The starting design is a 91-residue minibinder that lays two helices against NsrR, an HTH-type transcriptional repressor from Pseudomonadota.

Target sequence: MKLTFYTDYSLRVLLYLAHENNRSVTITELAEFYDISRNHLVKVVHQLGLNGFIKTTRGRAGGIILGKKPNEISVGNVVRLSEPDIDLLDCFNQEKDHCKISRACKLKGILKKAQNNFLKELDDCLLSDLLIPEKKFFNPDIPIHFINNL

Starting design: GLEAKEAFARAQAKELMRTFRIFIKQAKEGKKELKEAGGDPPAEFQFKFQKFQLKRRMKGAYKRLLKKYGKYLSKEELEELKEVYEEAKNQ

The two are predicted to dock like this:
């Protein structure tokens, strides 16, 4: 089973924003950090906005921020909205099912339960649970005030 | 006068180059630390994230210095600043 690039990029965007602490972030910044296509990110950002996971800001400092707190964003919700047709086997989907015994198949029942447990585990995972503890690599000898005000 | 503006511009360029050199040193130290750890994905993310954020700020500062003070700097001073900036950019 493999999640789509759309789901991958959605989770990457949300995680990046969760580490930025309310700073407005542009699509260009995200594309540069992750080394991914702007065109793909435009689509991802649009859908995340429609689903309420992000908000756009307008004006000179325009960009995107989280639309909910990290402890209010379920990873499972992101995956379900990004993967509307996630099936381990074709027989989970009647249009794709070519198996002659699929209605009585014990293997189908076991794998369907496993898929439901996979999604349930993700439902219990919040974006806040994925925050990476800060470890400083760049100490205060770098004069941030000078840089920001130059 | 002009000499005062040139002296101030030179001081700003020197301070920015000092900042770039501190960043270069710390970026190299962080890379070495991560290599010696033999794989630590949380630390690798933090290093990449912090480095990226500082590089963005330093790029902005470099551009603003050139806009505000570039005309008061000699060709040699501008070339030195560019060389140090390019090294920082390539970390």
């Amino acid at each position: 089973m493999k999640l789509t690039f759309y789901t991958d990029y959605s989770l990457r965007v949300l995680l990046y924003l969760a580490h930025e602490n309310n700073r407005s972030v542009t699509i260009t910044e995200l594309a540069e950090f992750y080394d991914i296509s702007r065109n793909h990110l435009v689509k991802v950002v649009h859908q995340l906005g429609l689903n309420g996971f992000i908000k756009t800001t307008r004006g000179r400092a325009g960009g995107i921020i989280l639309g909910k707190k990290p402890n209010e964003i379920s990873v499972g919700n992101v995956v379900r909205l990004s993967e509307p047709d996630i099936d381990l086997l074709d027989c989970f989907n009647q249009e794709k099912d070519h198996c002659k015994i699929s209605r009585a198949c014990k293997l189908k029942g076991i794998l369907k339960k496993a898929q439901n447990n996979f999604l349930k585990e993700l439902d219990d995972c919040l974006l806040s649970d994925l925050l990476i503890p800060e470890k400083k690599f760049f100490n205060p000898d770098i004069p941030i005030h000078f840089i920001n005000n130059l | 006068g002009l000499e005062a503006k040139e002296a101030f511009a030179r001081a700003q360029a020197k301070e920015l180059m000092r900042t770039f050199r501190i960043f270069i040193k710390q970026a190299k130290e962080g890379k070495k630390e991560l290599k010696e750890a033999g794989g630590d994905p949380p630390a690798e993310f933090q290093f990449k994230f912090q480095k990226f954020q500082l590089k963005r700020r330093m790029k902005g500062a470099y551009k603003r210095l050139l806009k505000k003070y570039g005309k008061y700097l000699s060709k040699e001073e501008l070339e030195e600043l560019k060389e140090v900036y390019e090294e920082a950019k390539n970390q």

Binder helix 1 lies along the target's C-terminal stretch, from K135 to L150. Helix 2 meets that stretch too, and also reaches the target's Y16, H19 and F33. Each variant is made from the baseline, the best design so far, and compared with it. All structures, gains, losses and ties here are computed estimates, not measurements.

## A61E and R64D

Problem: Binder A61 rests against target I147 and L150, and binder R64 hydrogen-bonds to their backbone. Do A61E and R64D affect binding?

Solution: They seem to: predicted binding weakens sharply, and no reliable pose emerges. Two acids probably suit this hydrophobic patch poorly, and aspartate cannot donate arginine's hydrogen bonds.

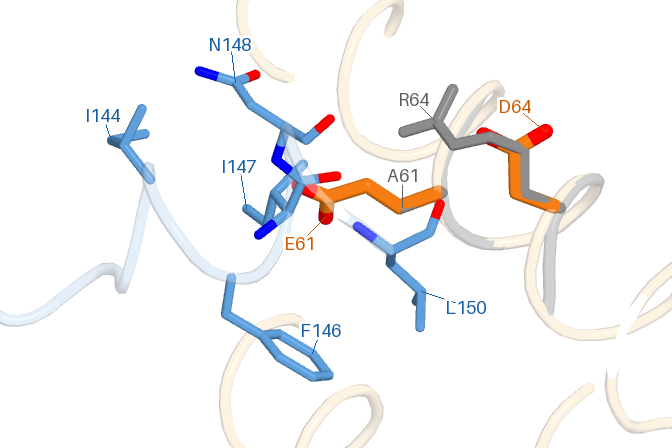
A61E and R64D are laid onto the earlier pose, with old side chains gray, new ones orange and target residues, including I147 and L150, blue. Here and below, any dashes link polar atoms that lie close in one sampled model; only those that persist from model to model count as bonds in the text.

## L16Q and Q46R

Problem: Binder L16 touches target F146 and L150, while binder Q46 hydrogen-bonds to the backbone of target I132. With L16Q and Q46R, do we lose affinity?

Solution: Yes, predicted affinity falls steeply, leaving the pose uncertain. Glutamine may weaken a hydrophobic contact, or arginine may fit the target loop badly.

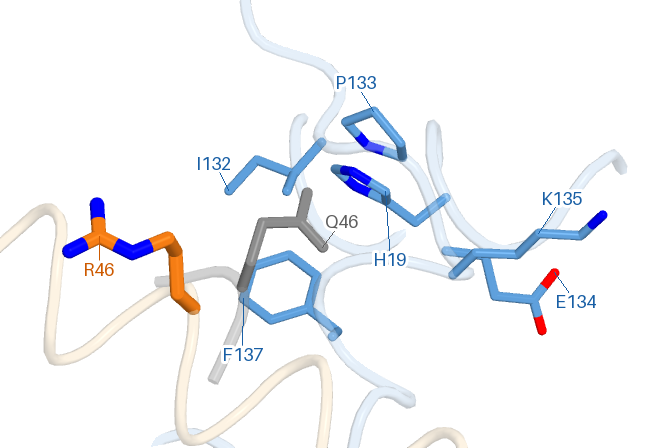
Q46R is shown with target I132, P133, E134 and F137.

## E15L and F52L

Problem: Binder E15 meets target F146, and binder F52 lies across target E29, E32 and F33. Is the variant with E15L and F52L better, worse or tied?

Solution: Roughly tied, by prediction. Binder L15 keeps target F146, while binder L52 loses target E29 but holds E32 and F33. An aromatic ring seems dispensable at position 52.

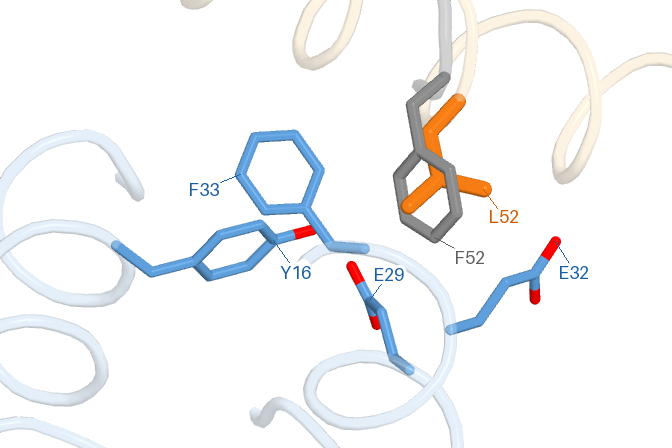
F52L appears beside target E29, E32 and F33.

## T19S and F23I

Problem: Binder T19 contacts target P143 and I147, and binder F23 contacts target F138 and I142. With T19S and F23I, does the design bind less or more avidly?

Solution: About equally avidly, as modelled. Serine keeps both partners and isoleucine keeps only target I142. Binder R57 gains target I144, while binder L54 loses target I142. Both replaced positions appear to tolerate trimming.

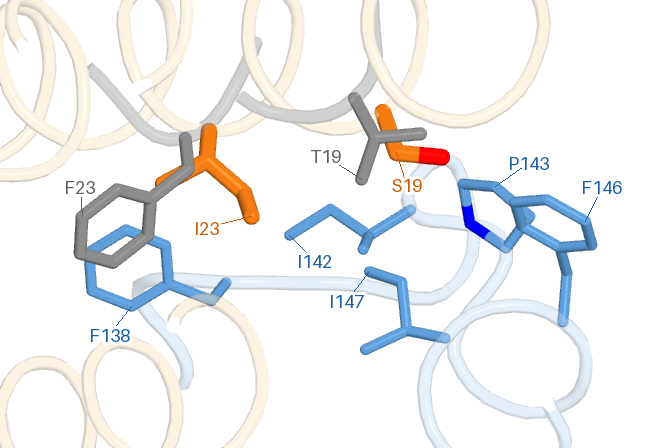
T19S and F23I are shown with target F138, I142, P143 and I147.

## F47I and K51I

Problem: Binder F47 leans on target F137 and F138, and binder K51 on target F138. Do F47I and K51I change binding?

Solution: Not noticeably, in the prediction. Binder I47 retains only target F137, and binder I51 retains target F138. Binder F23 and L54 lose target I142, and binder Q53 loses its bond to target E29. The remaining hydrophobic contact apparently suffices.

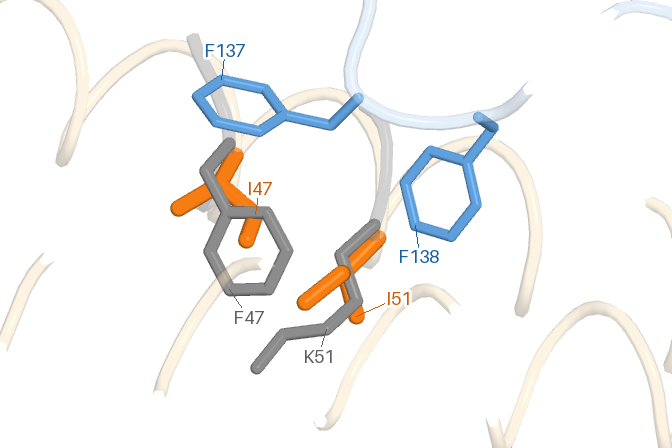
F47I and K51I appear with target F137 and F138.

## P42E and R64H

Problem: Binder P42 grazes target I132, and binder R64 bonds to the backbone of target I147 and L150. Do P42E and R64H cost affinity?

Solution: Yes, computed affinity drops greatly, with no dependable pose. Both variants replacing binder R64 fare badly, suggesting that its reach and hydrogen bonds matter, though neither changes it alone.

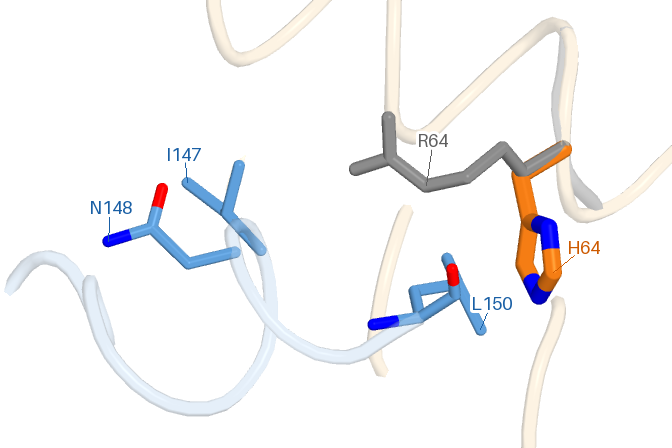
R64H is laid onto the earlier pose beside target I147, N148 and L150.

## F23Y and F52L

Problem: Binder F23 touches target F138 and I142, and binder F52 touches target E29, E32 and F33. How does F23Y with F52L rate: better, worse or tie?

Solution: A predicted near tie. Tyrosine preserves both contacts, and leucine again gives up only target E29. Position 23 seems to have room for a hydroxyl.

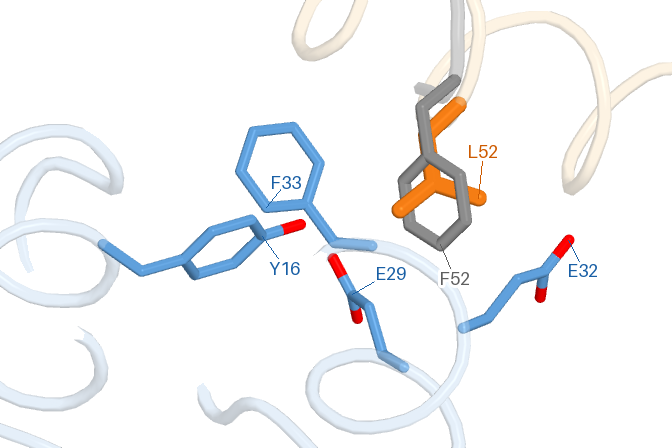
F52L is drawn with target Y16, E29, E32 and F33.

## I22Y and L54N

Problem: Binder I22 sits against target D141 and I142, and binder L54 against target F138 and I142. Is binding less or more avid with I22Y and L54N?

Solution: Far less avid, by prediction, and the binder cannot be placed reliably. Asparagine may be too polar for its hydrophobic neighbours, or tyrosine too bulky.

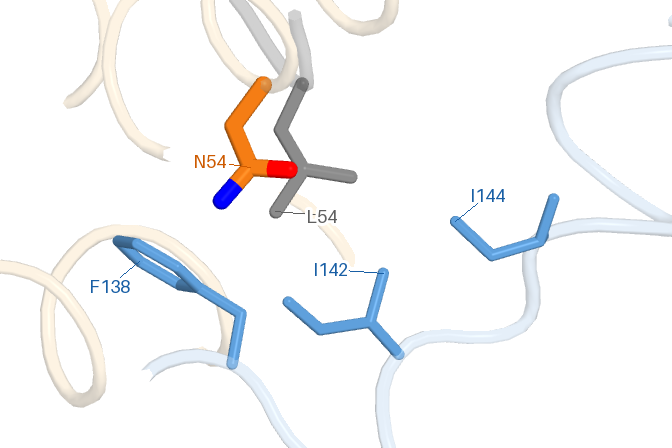
L54N is laid onto the earlier pose near target F138, I142 and I144.

## F23K and F52V

Problem: Binder F23 adjoins target F138 and I142, and binder F52 covers target E29, E32 and F33. Do F23K and F52V affect binding?

Solution: They seem to: modelled binding weakens greatly, without a trustworthy pose. Both positions accept other sizeable, largely nonpolar residues, so lysine's charge or valine's shorter reach and poorer helix preference may be responsible.

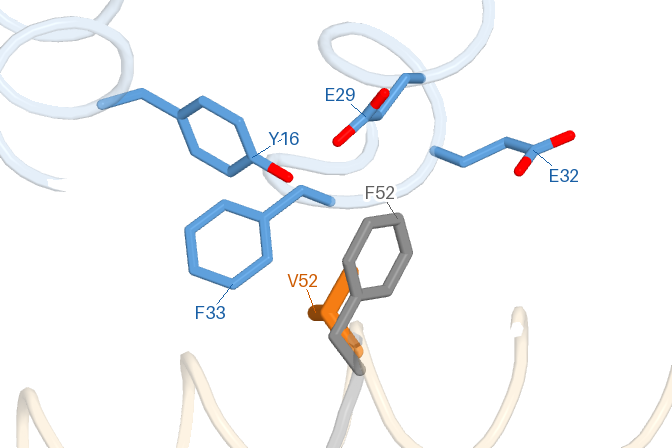
F52V is laid onto the earlier pose near target E29, E32 and F33.

## T19Y and F47M

Problem: Binder T19 meets target P143 and I147, and binder F47 meets target F137 and F138. If we make T19Y and F47M, do we lose affinity?

Solution: No, predicted affinity is about the same. Methionine keeps both partners, while tyrosine touches target I142, P143 and F146. Binder R57 gains target I144, but binder I22 loses target D141, and binder F23 and Q26 lose target I142. These shifts may cancel.

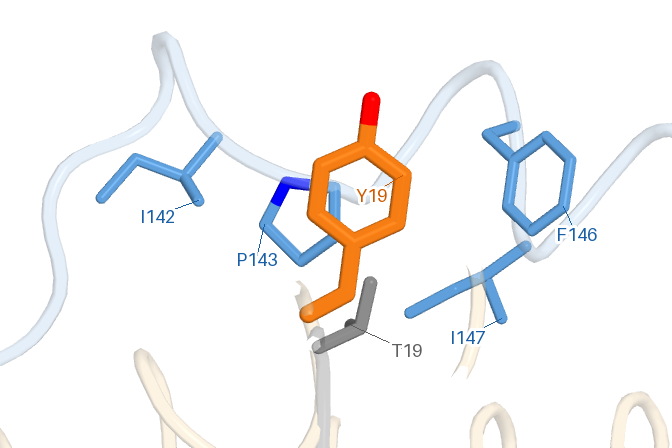
T19Y appears with target I142, P143, F146 and I147.

## F49Y and L65E

Problem: Binder F49 nestles among target Y16, H19, E20 and F33, and binder L65 touches target L150. Is F49Y with L65E better, worse or tied?

Solution: Far worse, as computed, with no convincing pose. Glutamate may spoil a leucine-to-leucine contact, or tyrosine's hydroxyl may crowd its site.

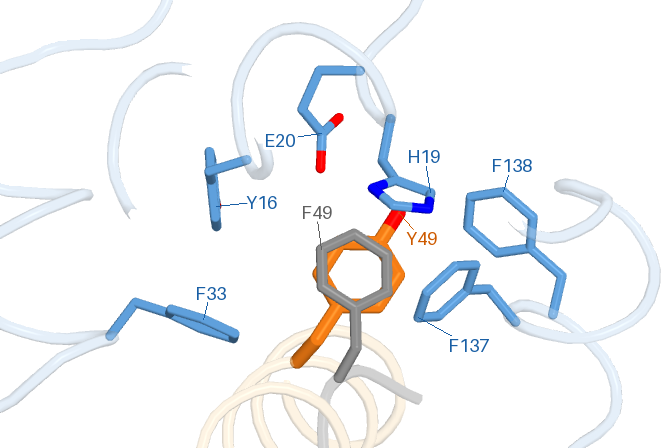
F49Y is shown among target Y16, H19, E20 and F33.

## F49Q and R57K

Problem: Binder F49 contacts target Y16, H19, E20 and F33, while binder R57 skims target I144, I147 and N148. Do F49Q and R57K make binding less or more avid?

Solution: More avid, by prediction, and both replacements enter the baseline. Glutamine still touches target Y16, H19 and F33, and hydrogen-bonds to target E20 and the Y16 backbone. Lysine remains marginal. Binder P42 settles against target I132, binder F45 trades that residue for target L15 and Y16, and binder Q46 loses packing with target P133 and E134. The new hydrogen bonds plausibly explain the gain, though neither replacement is tested alone.

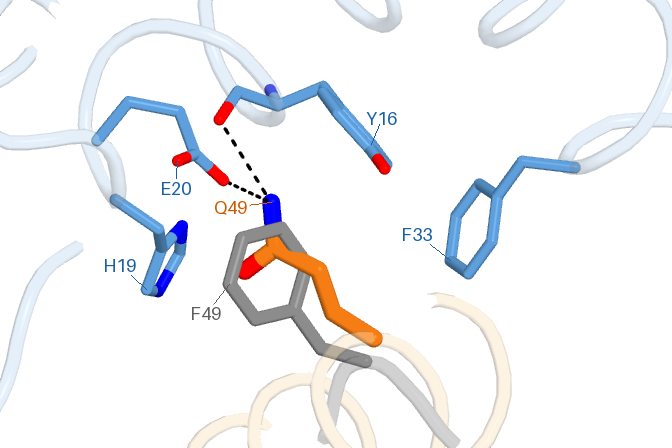
F49Q is shown among target Y16, H19, E20 and F33.

## E33D and F45L

Problem: Binder E33 forms a salt bridge with target K135, and binder F45 sits among target L15, Y16, H19, F33 and Y34. Do E33D and F45L alter binding?

Solution: They seem to: predicted binding weakens. Aspartate has no stable partner, and leucine keeps only target H19 and F33, though binder Q46 gains target H19. Either the lost bridge or the emptier pocket could be responsible.

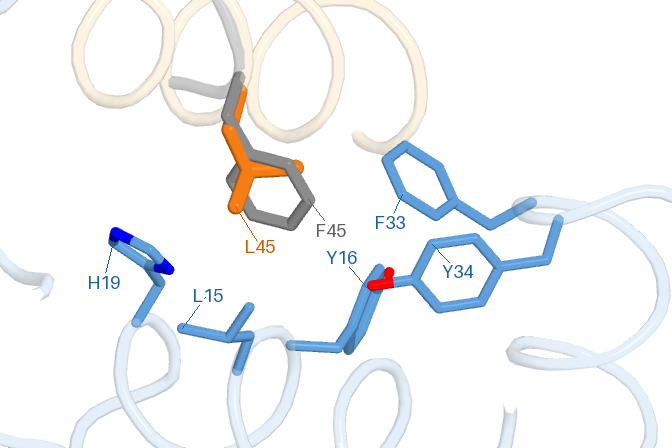
F45L appears with target L15, Y16, H19, F33 and Y34.

## A27V and E33D

Problem: Binder A27 touches target F138, and binder E33 pairs with target K135. Do we lose affinity with A27V and E33D?

Solution: No, computed affinity roughly holds. Valine keeps target F138, while the salt bridge disappears again. Unless valine compensates, the bridge matters little, which points to F45L in the previous loss.

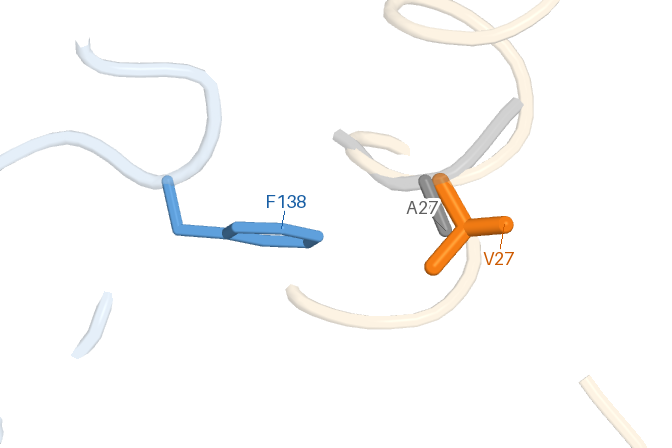
A27V is drawn beside target F138.

## L16R and K51L

Problem: Binder L16 rests on target F146 and L150, and binder K51 on target F138. Is L16R with K51L better, worse or tied?

Solution: Far worse, by prediction, with the pose unresolved. Position 51 accepts isoleucine in an earlier variant, whereas both polar replacements of binder L16 accompany large losses. Position 16 probably needs a hydrophobic side chain.

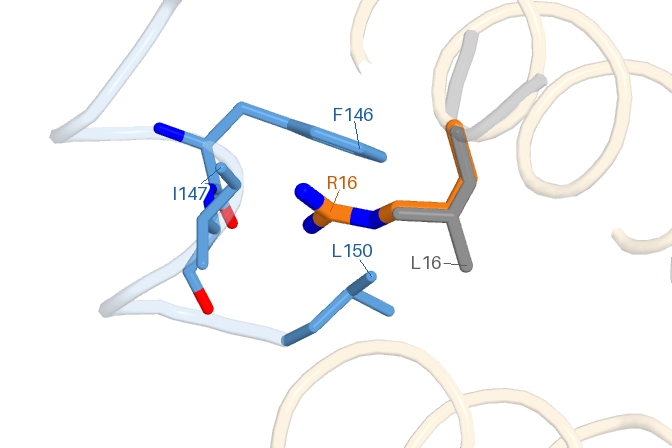
L16R is laid onto the earlier pose near target F146, I147 and L150.

## E15K and Q53R

Problem: Binder E15 touches target F146, and binder Q53 hydrogen-bonds to target Y16 and E20. With E15K and Q53R, is binding less or more avid?

Solution: Far less avid, as modelled, and no reliable pose results. Arginine may disrupt the hydrogen bonds and repel nearby target R23, although the charge reversal at binder position 15 could contribute.

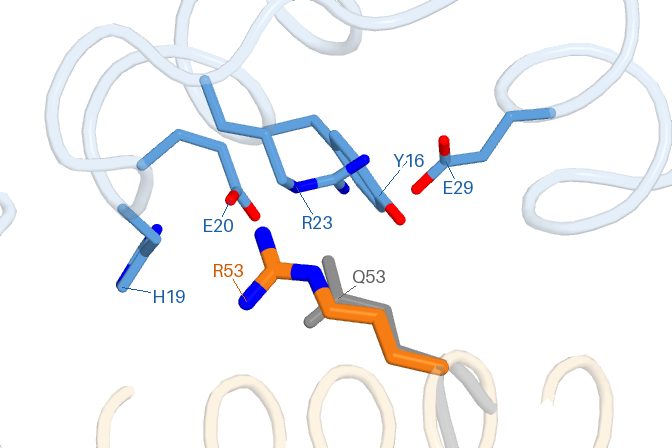
Q53R is laid onto the earlier pose near target Y16, E20 and R23.

## T19Y and F45H

Problem: Binder T19 contacts target P143 and I147, and binder F45 contacts target L15, Y16, H19, F33 and Y34. Do T19Y and F45H affect binding?

Solution: They seem to: computed binding weakens. Tyrosine swaps target I147 for F146, and histidine loses target Y16. Binder Q53 switches from target E20 to R23 and E29, binder M58 gains target I142, and binder A61 loses target L150. Since T19Y appears in an earlier tie, the smaller, more polar histidine is the likelier cause.

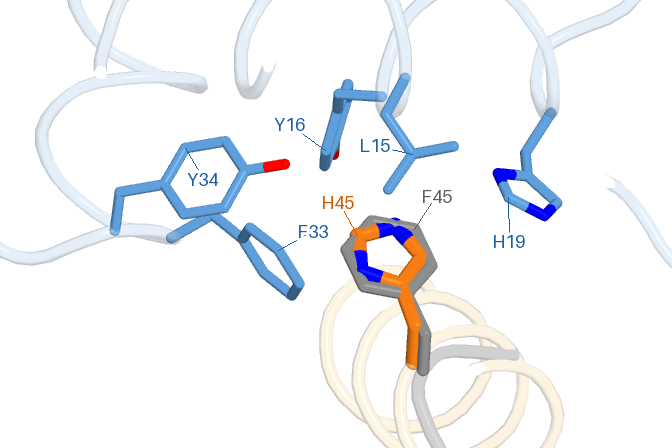
F45H appears with target L15, Y16, H19, F33 and Y34.

## Q26N and A43L

Problem: Binder Q26 meets target F138 and I142, while binder A43 only brushes target I132 and F137. If we make Q26N and A43L, do we lose affinity?

Solution: No, predicted affinity rises, and both replacements join the baseline. Asparagine keeps only target F138, leucine presses against target I132, K135 and F137, and binder E33 adds packing with target K135. Leucine probably fills spare space beside the loop, though its effect is not isolated.

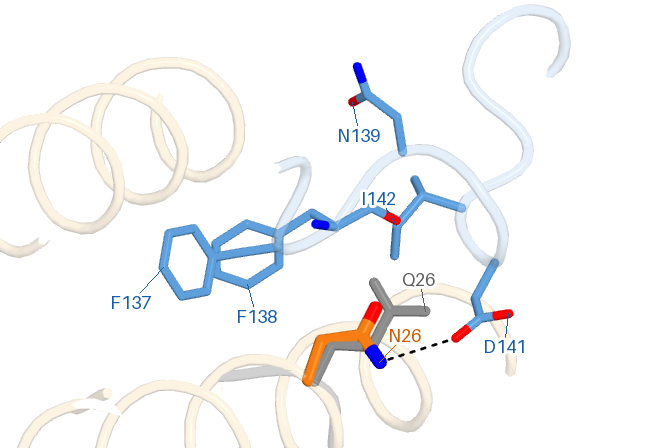
Q26N is shown with target F137, F138 and I142.

## What this target wants

The best design carries Q26N, A43L, F49Q and R57K. It is predicted to be far better than the start, with a confidently modelled interface.

Final design: GLEAKEAFARAQAKELMRTFRIFIKNAKEGKKELKEAGGDPPLEFQFKQQKFQLKRKMKGAYKRLLKKYGKYLSKEELEELKEVYEEAKNQ

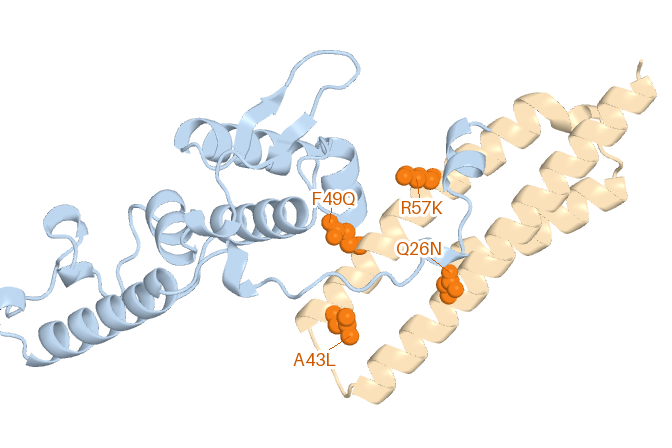
The final complex shows the target in pale blue and the binder in pale orange, with side chains that differ from the start as orange spheres.

Because replacements come in pairs, the lessons for single positions are inferences. Against the target's N-terminal helices, the predictions favor phenylalanine at binder position 45 and phenylalanine or leucine at 52. They also favor glutamines at 49 and 53, which hydrogen-bond to target Y16 and E20.

Along the target loop from I132 to F138, they favor leucine at binder position 43, paired with asparagine at 26, and largely hydrophobic side chains at 23, 47 and 54. Binder Q46 and Q50 bond to this loop's backbone. At the target's C-terminal end, the predictions favor keeping binder L16 and L65 for packing, A61 small and nonpolar, and R64 for backbone hydrogen bonds.

Binder positions 19, 27, 33, 47 and 51 appear more forgiving. The predictions argue against new charges at 16, 23, 61 or 65, polar residues at 16 or 54, tyrosine at 22, arginine at 46 or 53, and smaller side chains at 45 or 64.